The target was the AraC/XylS-type HTH domain of YdiP, an uncharacterized HTH-type transcriptional regulator from Escherichia coli.

Target sequence: KDILFYLNNNYREKITLEQLSKKFRASVSYICHEFTKEYRISPINYVIQRRMTEAKWSLTNTELSQAEISWRVGYENVDHFAKLFLRHVGCSPSDYRRQ

Starting antibody Fv, with heavy (HC) and light (LC) chains each numbered sequentially: VH: QVQLQESGPGLVAPSQSLSITCTVSGFSVSSYNFNWVRQPPGKGLEWLGMIFNDGSATYNSALKSRLSISKDNSKSQVFLKMNSLHTDDTARYYCARTDTQQMPYWGQGTTVTVSS VL: DIVLTQSPASLSASVGETVTITCRASGNIGIRLAWYQQKQGKSPQLLVYYAGELEDGVPSRFSGSGSGTQYSLKINSLQPDDFGSYYCQHNDLYATFGGGTKLEIK

A model of the two together, with the target as the first chain:
Amino acid sequence: KDILFYLNNNYREKITLEQLSKKFRASVSYICHEFTKEYRISPINYVIQRRMTEAKWSLTNTELSQAEISWRVGYENVDHFAKLFLRHVGCSPSDYRRQ
Amino acid sequence: QVQLQESGPGLVAPSQSLSITCTVSGFSVSSYNFNWVRQPPGKGLEWLGMIFNDGSATYNSALKSRLSISKDNSKSQVFLKMNSLHTDDTARYYCARTDTQQMPYWGQGTTVTVSS
Amino acid sequence: DIVLTQSPASLSASVGETVTITCRASGNIGIRLAWYQQKQGKSPQLLVYYAGELEDGVPSRFSGSGSGTQYSLKINSLQPDDFGSYYCQHNDLYATFGGGTKLEIK
């Protein structure tokens, strides 16, 4: 639960399994296993999901460009953001904004 | 090895335009974001703007009417243009590449003097 | 737009002393604050990011802390190589630098 709280408050920043391992003083394997057992999603995929949720909100509720939204949710590479968005949301950021 | 090098005109008259080129090597320009930062003599750092890897840019709000940042991926170059120069635009101009949304890689900077 | 206010604007200290430089943000910026060192005649160098994380290669006598609107950079056991200027920087869409702190060795 402490890991979930940390992820909810820090998902916009770079997060690695190694950082989590050091911060919570547990192995990468243990963290992934216990988090996935409890929440049915890996810690890293949870971060992606949180970032995509914020991106969706920004696309419909702000005038920020795709690059600006990408940066705000933690992706400095806009093309990488767009690929992840398509994979996890099912359409491009541009298409999402138009709907 | 990441390298950035700025080149500019040195001396420019007031009311004219400034153009500075950042030439990079050791990585693909199309994959990263770049910042422009200036420093007037004896003064602090002032952020000017950032170009994203897709070519879009954000600018310092106080200067954005005079600024344009662009790039040429095939030439490995990032460009800063500033119009309507004043003498207080005299500064050392830096380009910097982001990594993890910070600026660990900076060029040496190039000095531009705005004087008649 | 976020404004960063550094203090002090300058300070002098002896080798071996511990100094603290502060940075105050005009609004909540969380942990999105970095510290840069600039030695005379050189480009800035990243020291600290996410308010408290040291960049690789930075000596452990440097430490950053803070969140929200109040941040500090602490330099323990000051060395001759530490003199120069220090800047805090907010790394959102509109990056902002503080006004700088000039550290002079007595």

All structures here were modeled, so every effect on binding is a prediction rather than a measurement.

## Step 1: HC 98 and LC 91

Swapping T to L at HC position 98 and N to V at LC position 91 lowered predicted affinity sharply. HC T98 had packed on target W71 and hydrogen-bonded to target E76, while LC N91 had bonded to W71 through its backbone. The variant could not be placed reliably on the target, leaving the cause unclear, and the starting design remained the running best.

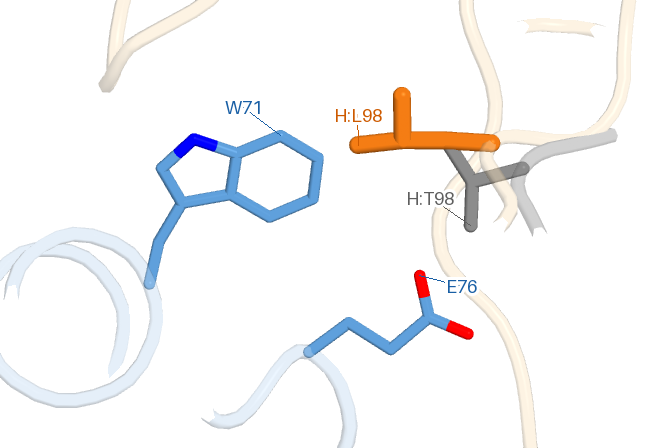
HC T98L near target W71 and E76, with the variant overlaid on the earlier pose (old side chain gray, new orange, target blue). Only one of the repeated predictions is pictured each time, with dashes for its possible hydrogen bonds; the discussion ignores those that don't recur across predictions.

## Step 2: HC 101

With Q to F at HC position 101, predicted affinity rose. This CDR-H3 glutamine had rested on target W71 and hydrogen-bonded to its backbone. Phenylalanine gave up that bond but spread across target W71, G74, Y75 and E76, keeping the backbone bond to E76. The broader packing probably outweighed the losses, which included HC T98's bond to E76. The variant became the running best.

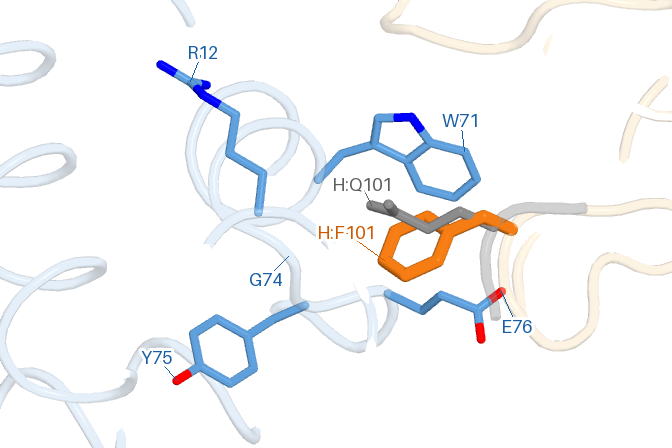
HC Q101F with target R12, W71, G74, Y75 and E76.

## Step 3: LC 32

R to K at LC position 32 was inferior by the score and was dropped. In CDR-L1, arginine had formed a salt bridge with target E13 and a hydrogen bond to the target R12 backbone. Lysine only packed on E13, and LC Y50 lost its bond to the target K14 backbone. Positive charge alone apparently could not replace arginine's reach and multiple hydrogen-bond donors.

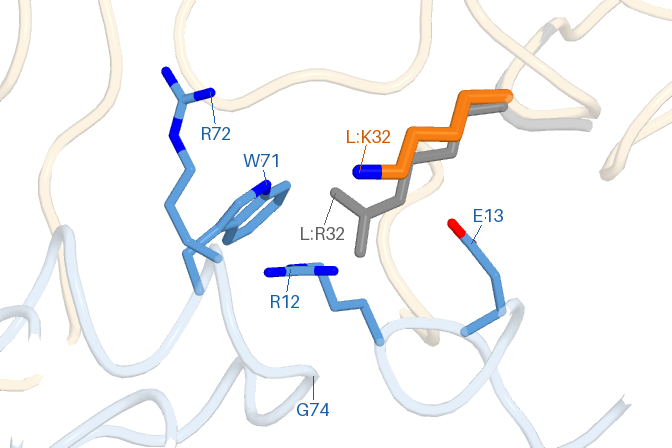
LC R32K with target R12, E13, W71, R72 and G74.

## Step 4: HC 53 and 100

N to Q at HC position 53, together with T to N at HC position 100, raised predicted affinity. The longer Q53 kept a bond to the target V78 backbone and packed on V78, but let go of target N77 and D79. N100 preserved the backbone bond to target E76. Nearby, HC D54 gained bonds to target S65 and the A67 backbone, so a reseated CDR-H2 may explain the gain. Both swaps were carried forward.

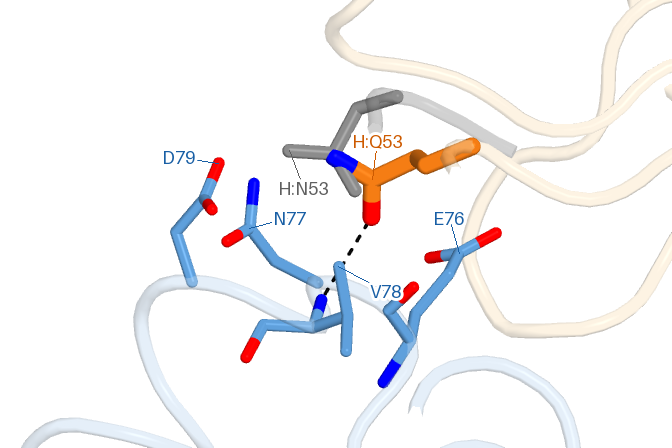
HC N53Q with target E76, N77, V78 and D79.

## Step 5: HC 99 and LC 31

Predicted affinity rose with D to G at HC position 99 and I to T at LC position 31. Glycine removed a negative charge beside target E76 while retaining the backbone bond to it. Threonine replaced nonpolar packing on target E13 with side-chain and backbone hydrogen bonds. LC R32 exchanged its E13 salt bridge for bonds involving the backbone. Either less repulsion or better polar pairing could have helped, and both swaps joined the running best.

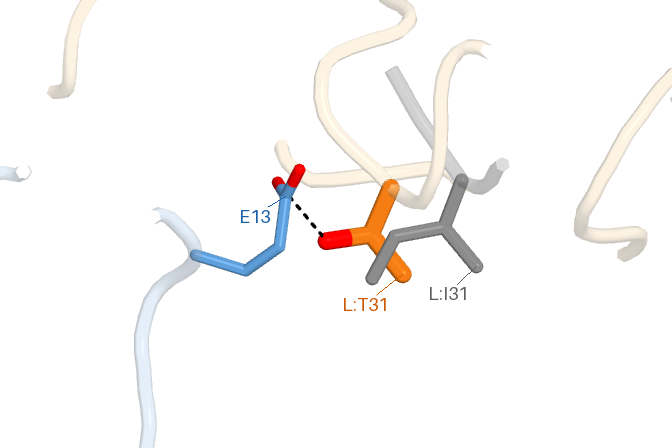
LC I31T beside target E13.

## Step 6: HC 52

F to I at HC position 52 was far inferior by the score and was discarded. The CDR-H2 ring had lain against target A67, E68 and W71, whereas isoleucine only grazed target A67 and V78. HC D54 also lost its bond to target S65. A smaller, branched hydrophobe seemed unable to cover this surface.

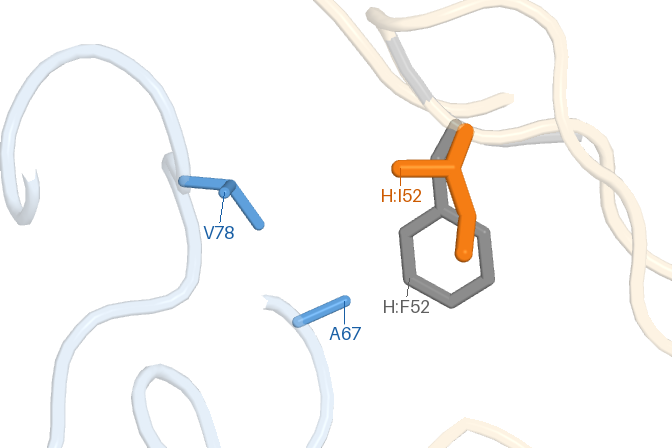
HC F52I with target A67 and V78, the old binder overlaid on the new pose.

## Step 7: LC 32 and 93

Combining R to K at LC position 32 with L to Y at LC position 93 lowered predicted affinity, so neither was kept. Lysine lost arginine's bonds to the backbones of target R12 and W71. Tyrosine gained a bond to target E68 but lacked leucine's contact with target L64. Given step 3, lysine may account for the decline.

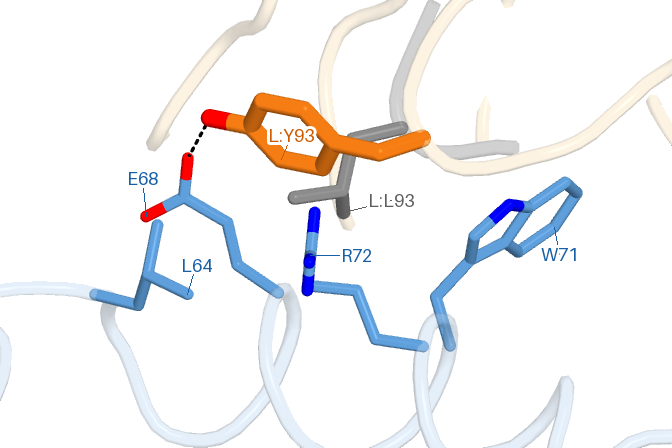
LC L93Y with target L64, E68, W71 and R72.

## Step 8: LC 50

Y to G at LC position 50 left predicted affinity about level, and the running best stood. Tyrosine had packed on target K14 from CDR-L2, while glycine made no lasting contact. That packing apparently contributed little.

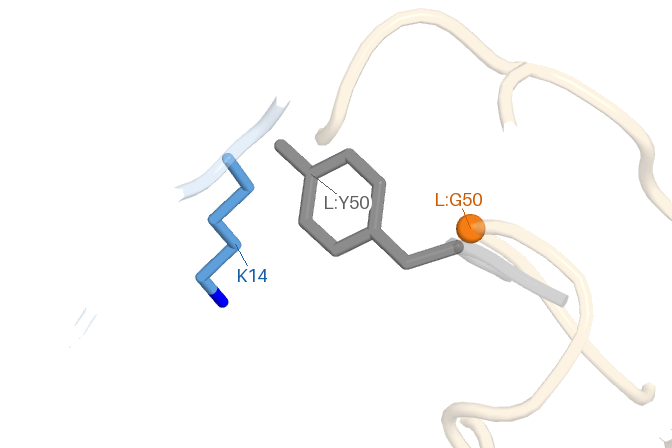
LC Y50G beside target K14.

## Step 9: HC 54 and LC 50

Predicted affinity fell steeply with D to N at HC position 54 and Y to L at LC position 50, and both were dropped. Leucine still packed on target K14, but asparagine lost aspartate's bonds to target S65 and the A67 backbone. Since LC 50 had tolerated glycine, HC 54 was the likelier cause.

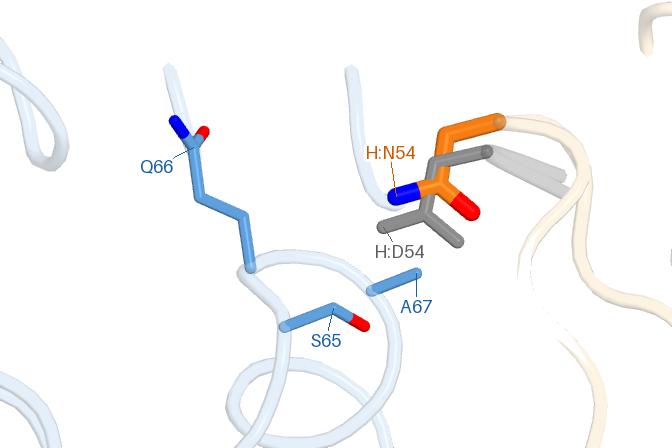
HC D54N with target S65, Q66 and A67.

## Step 10: HC 54 and 98

D to N at HC position 54, paired with T to S at HC position 98, was much inferior by the score. Asparagine again lost both bonds, and serine, a methyl group smaller than threonine, scarcely reached target W71 or E76. HC S56 also lost its bonds to target S65 and E68. Either swap could have been costly, and neither was kept.

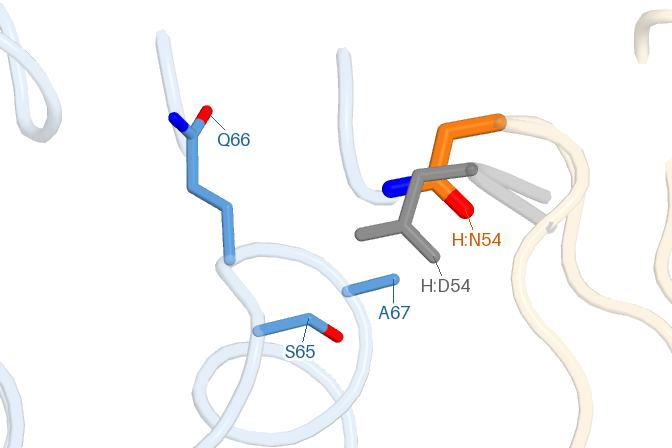
HC D54N beside target S65, Q66 and A67.

## Step 11: HC 52 and LC 32

After F to Y at HC position 52 and R to K at LC position 32, predicted affinity fell and the running best stayed. Tyrosine preserved the ring's packing on target A67, E68 and W71. Lysine rested on target E13 without arginine's hydrogen bonds, making it the more plausible liability.

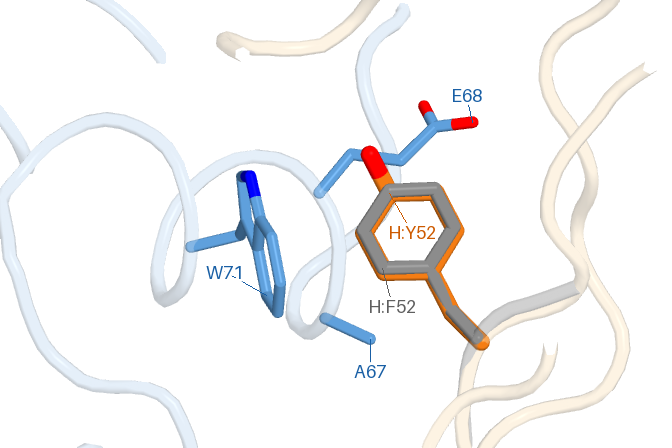
HC F52Y with target A67, E68 and W71.

## Step 12: HC 33 and 54

N to S at HC position 33 with D to E at HC position 54 caused a large fall in predicted affinity, and both were discarded. In CDR-H1, serine lost most of asparagine's packing on target W71. Glutamate kept the charge and the bond to the target A67 backbone but missed target S65, perhaps because of its extra length.

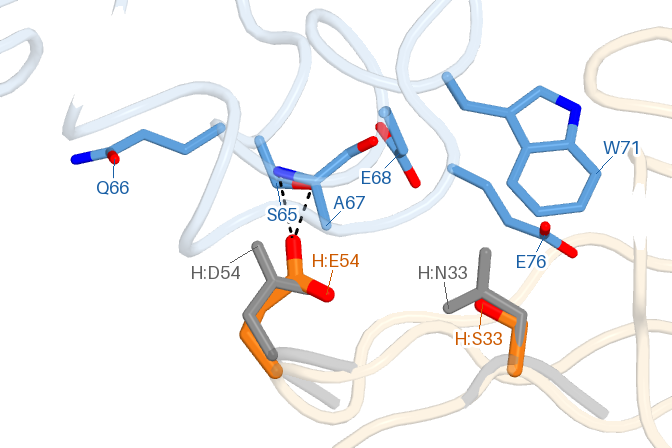
HC D54E and N33S with target S65, Q66, A67, E68, W71 and E76.

## Step 13: HC 52 and 54

A variant with F to L at HC position 52 and D to E at HC position 54 was far inferior by the score and was set aside. Here glutamate reproduced aspartate's contacts. Leucine packed on target A67 and E68 but missed W71, as did HC N33. Reduced coverage of the tryptophan may have mattered, though glutamate could not be cleared.

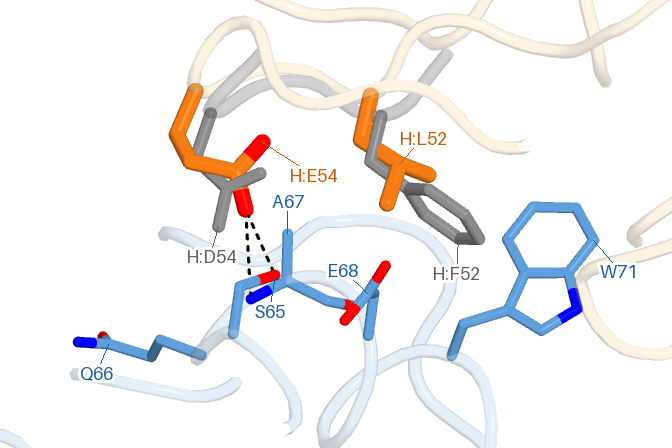
HC D54E and F52L with target S65, Q66, A67, E68 and W71.

## Step 14: HC 54 and 57

Swapping D to S at HC position 54 and A to I at HC position 57 sent predicted affinity well down, so neither was retained. Short, neutral serine lost the bonds to target S65 and A67, the likelier problem. Isoleucine, like alanine, only brushed target E68.

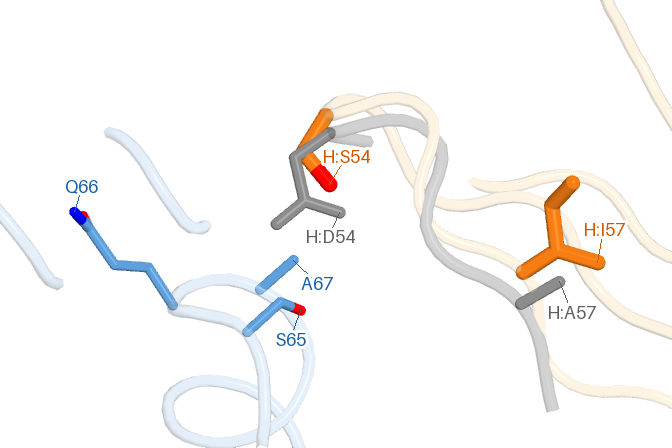
HC D54S and A57I with target S65, Q66 and A67.

## Step 15: HC 52 and LC 30

With F to S at HC position 52 and G to R at LC position 30, predicted affinity fell heavily. Serine abandoned nearly all the ring's packing. Arginine, replacing a glycine that hardly met target E13, brought positive charge near target R12. Both effects were plausibly harmful, and the pair was dropped.

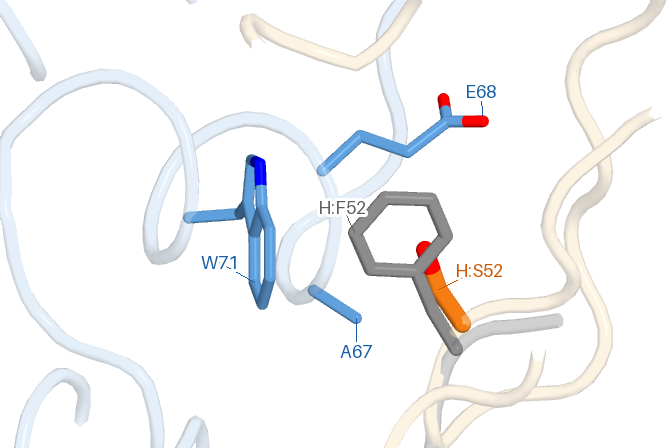
HC F52S with target A67, E68 and W71.

## Step 16: LC 31 and 50

T to S at LC position 31 plus Y to R at LC position 50 roughly tied the running best by the score and did not replace it. Serine retained a hydroxyl bond to target E13. Arginine packed on target K14 despite their like charges, again suggesting that LC 50 was permissive.

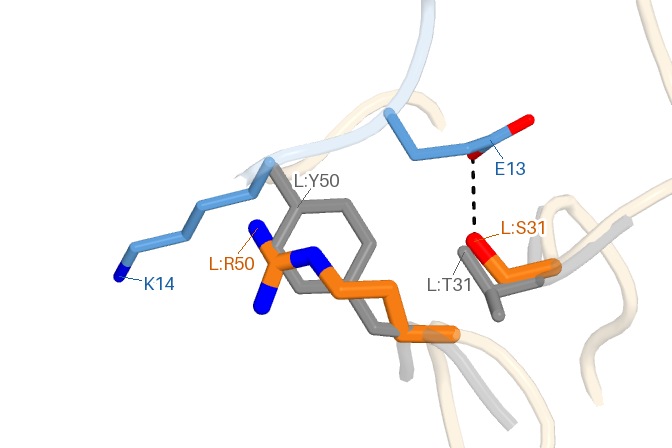
LC T31S and Y50R with target E13 and K14.

## Step 17: HC 58 and LC 32

Predicted affinity fell after T to I at HC position 58 and R to H at LC position 32, and neither was adopted. Isoleucine packed on target E68, which threonine had only skimmed. Histidine bonded to target E13 but not to the R12 and W71 backbones. HC D54 also lost both its bonds, so the cost could have arisen in either chain.

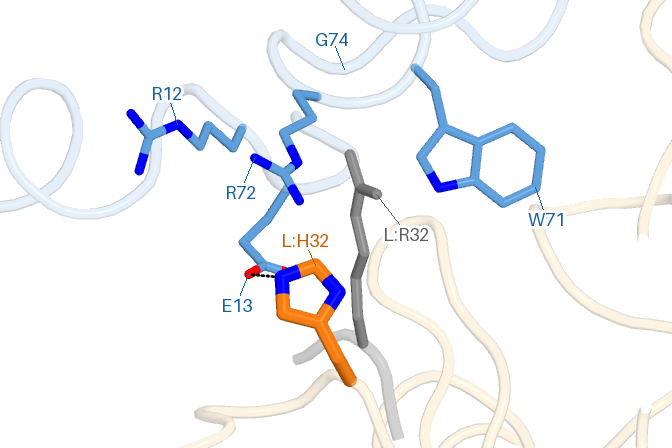
LC R32H with target R12, E13, W71, R72 and G74.

## Step 18: HC 56 and 58

S to Y at HC position 56 with T to I at HC position 58 proved inferior by the score and was not kept. Tyrosine added packing on target S65 and A67 and kept serine's bond to target E68, where isoleucine also packed. However, both HC 56 and HC D54 lost their bonds to S65, suggesting that added bulk disturbed CDR-H2.

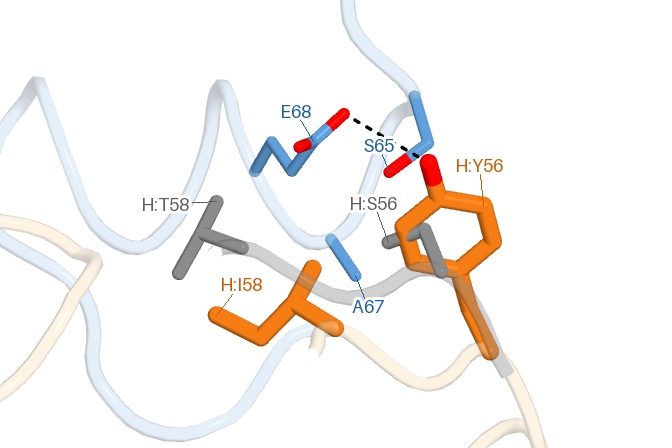
HC S56Y and T58I with target S65, A67 and E68.

## The final design

The overall best came from step 5. It carried HC Q53, G99, N100 and F101 plus LC T31, and its predicted affinity was far above the start's, with a confidently modeled interface.

Final sequences: VH: QVQLQESGPGLVAPSQSLSITCTVSGFSVSSYNFNWVRQPPGKGLEWLGMIFQDGSATYNSALKSRLSISKDNSKSQVFLKMNSLHTDDTARYYCARTGNFQMPYWGQGTTVTVSS VL: DIVLTQSPASLSASVGETVTITCRASGNIGTRLAWYQQKQGKSPQLLVYYAGELEDGVPSRFSGSGSGTQYSLKINSLQPDDFGSYYCQHNDLYATFGGGTKLEIK

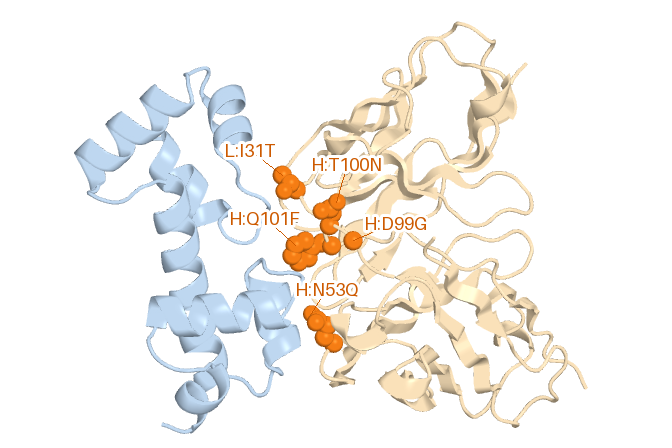
The whole final complex, target pale blue and binder pale orange, with changed side chains as orange spheres.

## What the target wants

The predictions favored aromatic rings at HC 52 and 101 around target W71, supported by HC N33, M50 and T98. Near target E76, they favored backbone hydrogen bonds from an uncharged HC 99 to 101, although the glycine was never tested alone.

Near target S65 and A67, they favored aspartate at HC 54 beside a small serine at HC 56. Every replacement of D54 came with a large predicted loss, but always alongside another swap. Glutamine at HC 53 was compatible with target V78 and D79.

On the LC, the models preferred arginine at position 32 to reach the target's backbone and a small hydroxyl side chain at position 31 for target E13, while position 50 was forgiving. They argued against nonaromatic residues at HC 52, lysine at LC 32 and, less certainly, extra CDR-H2 bulk or like charges beside target E76 and R12.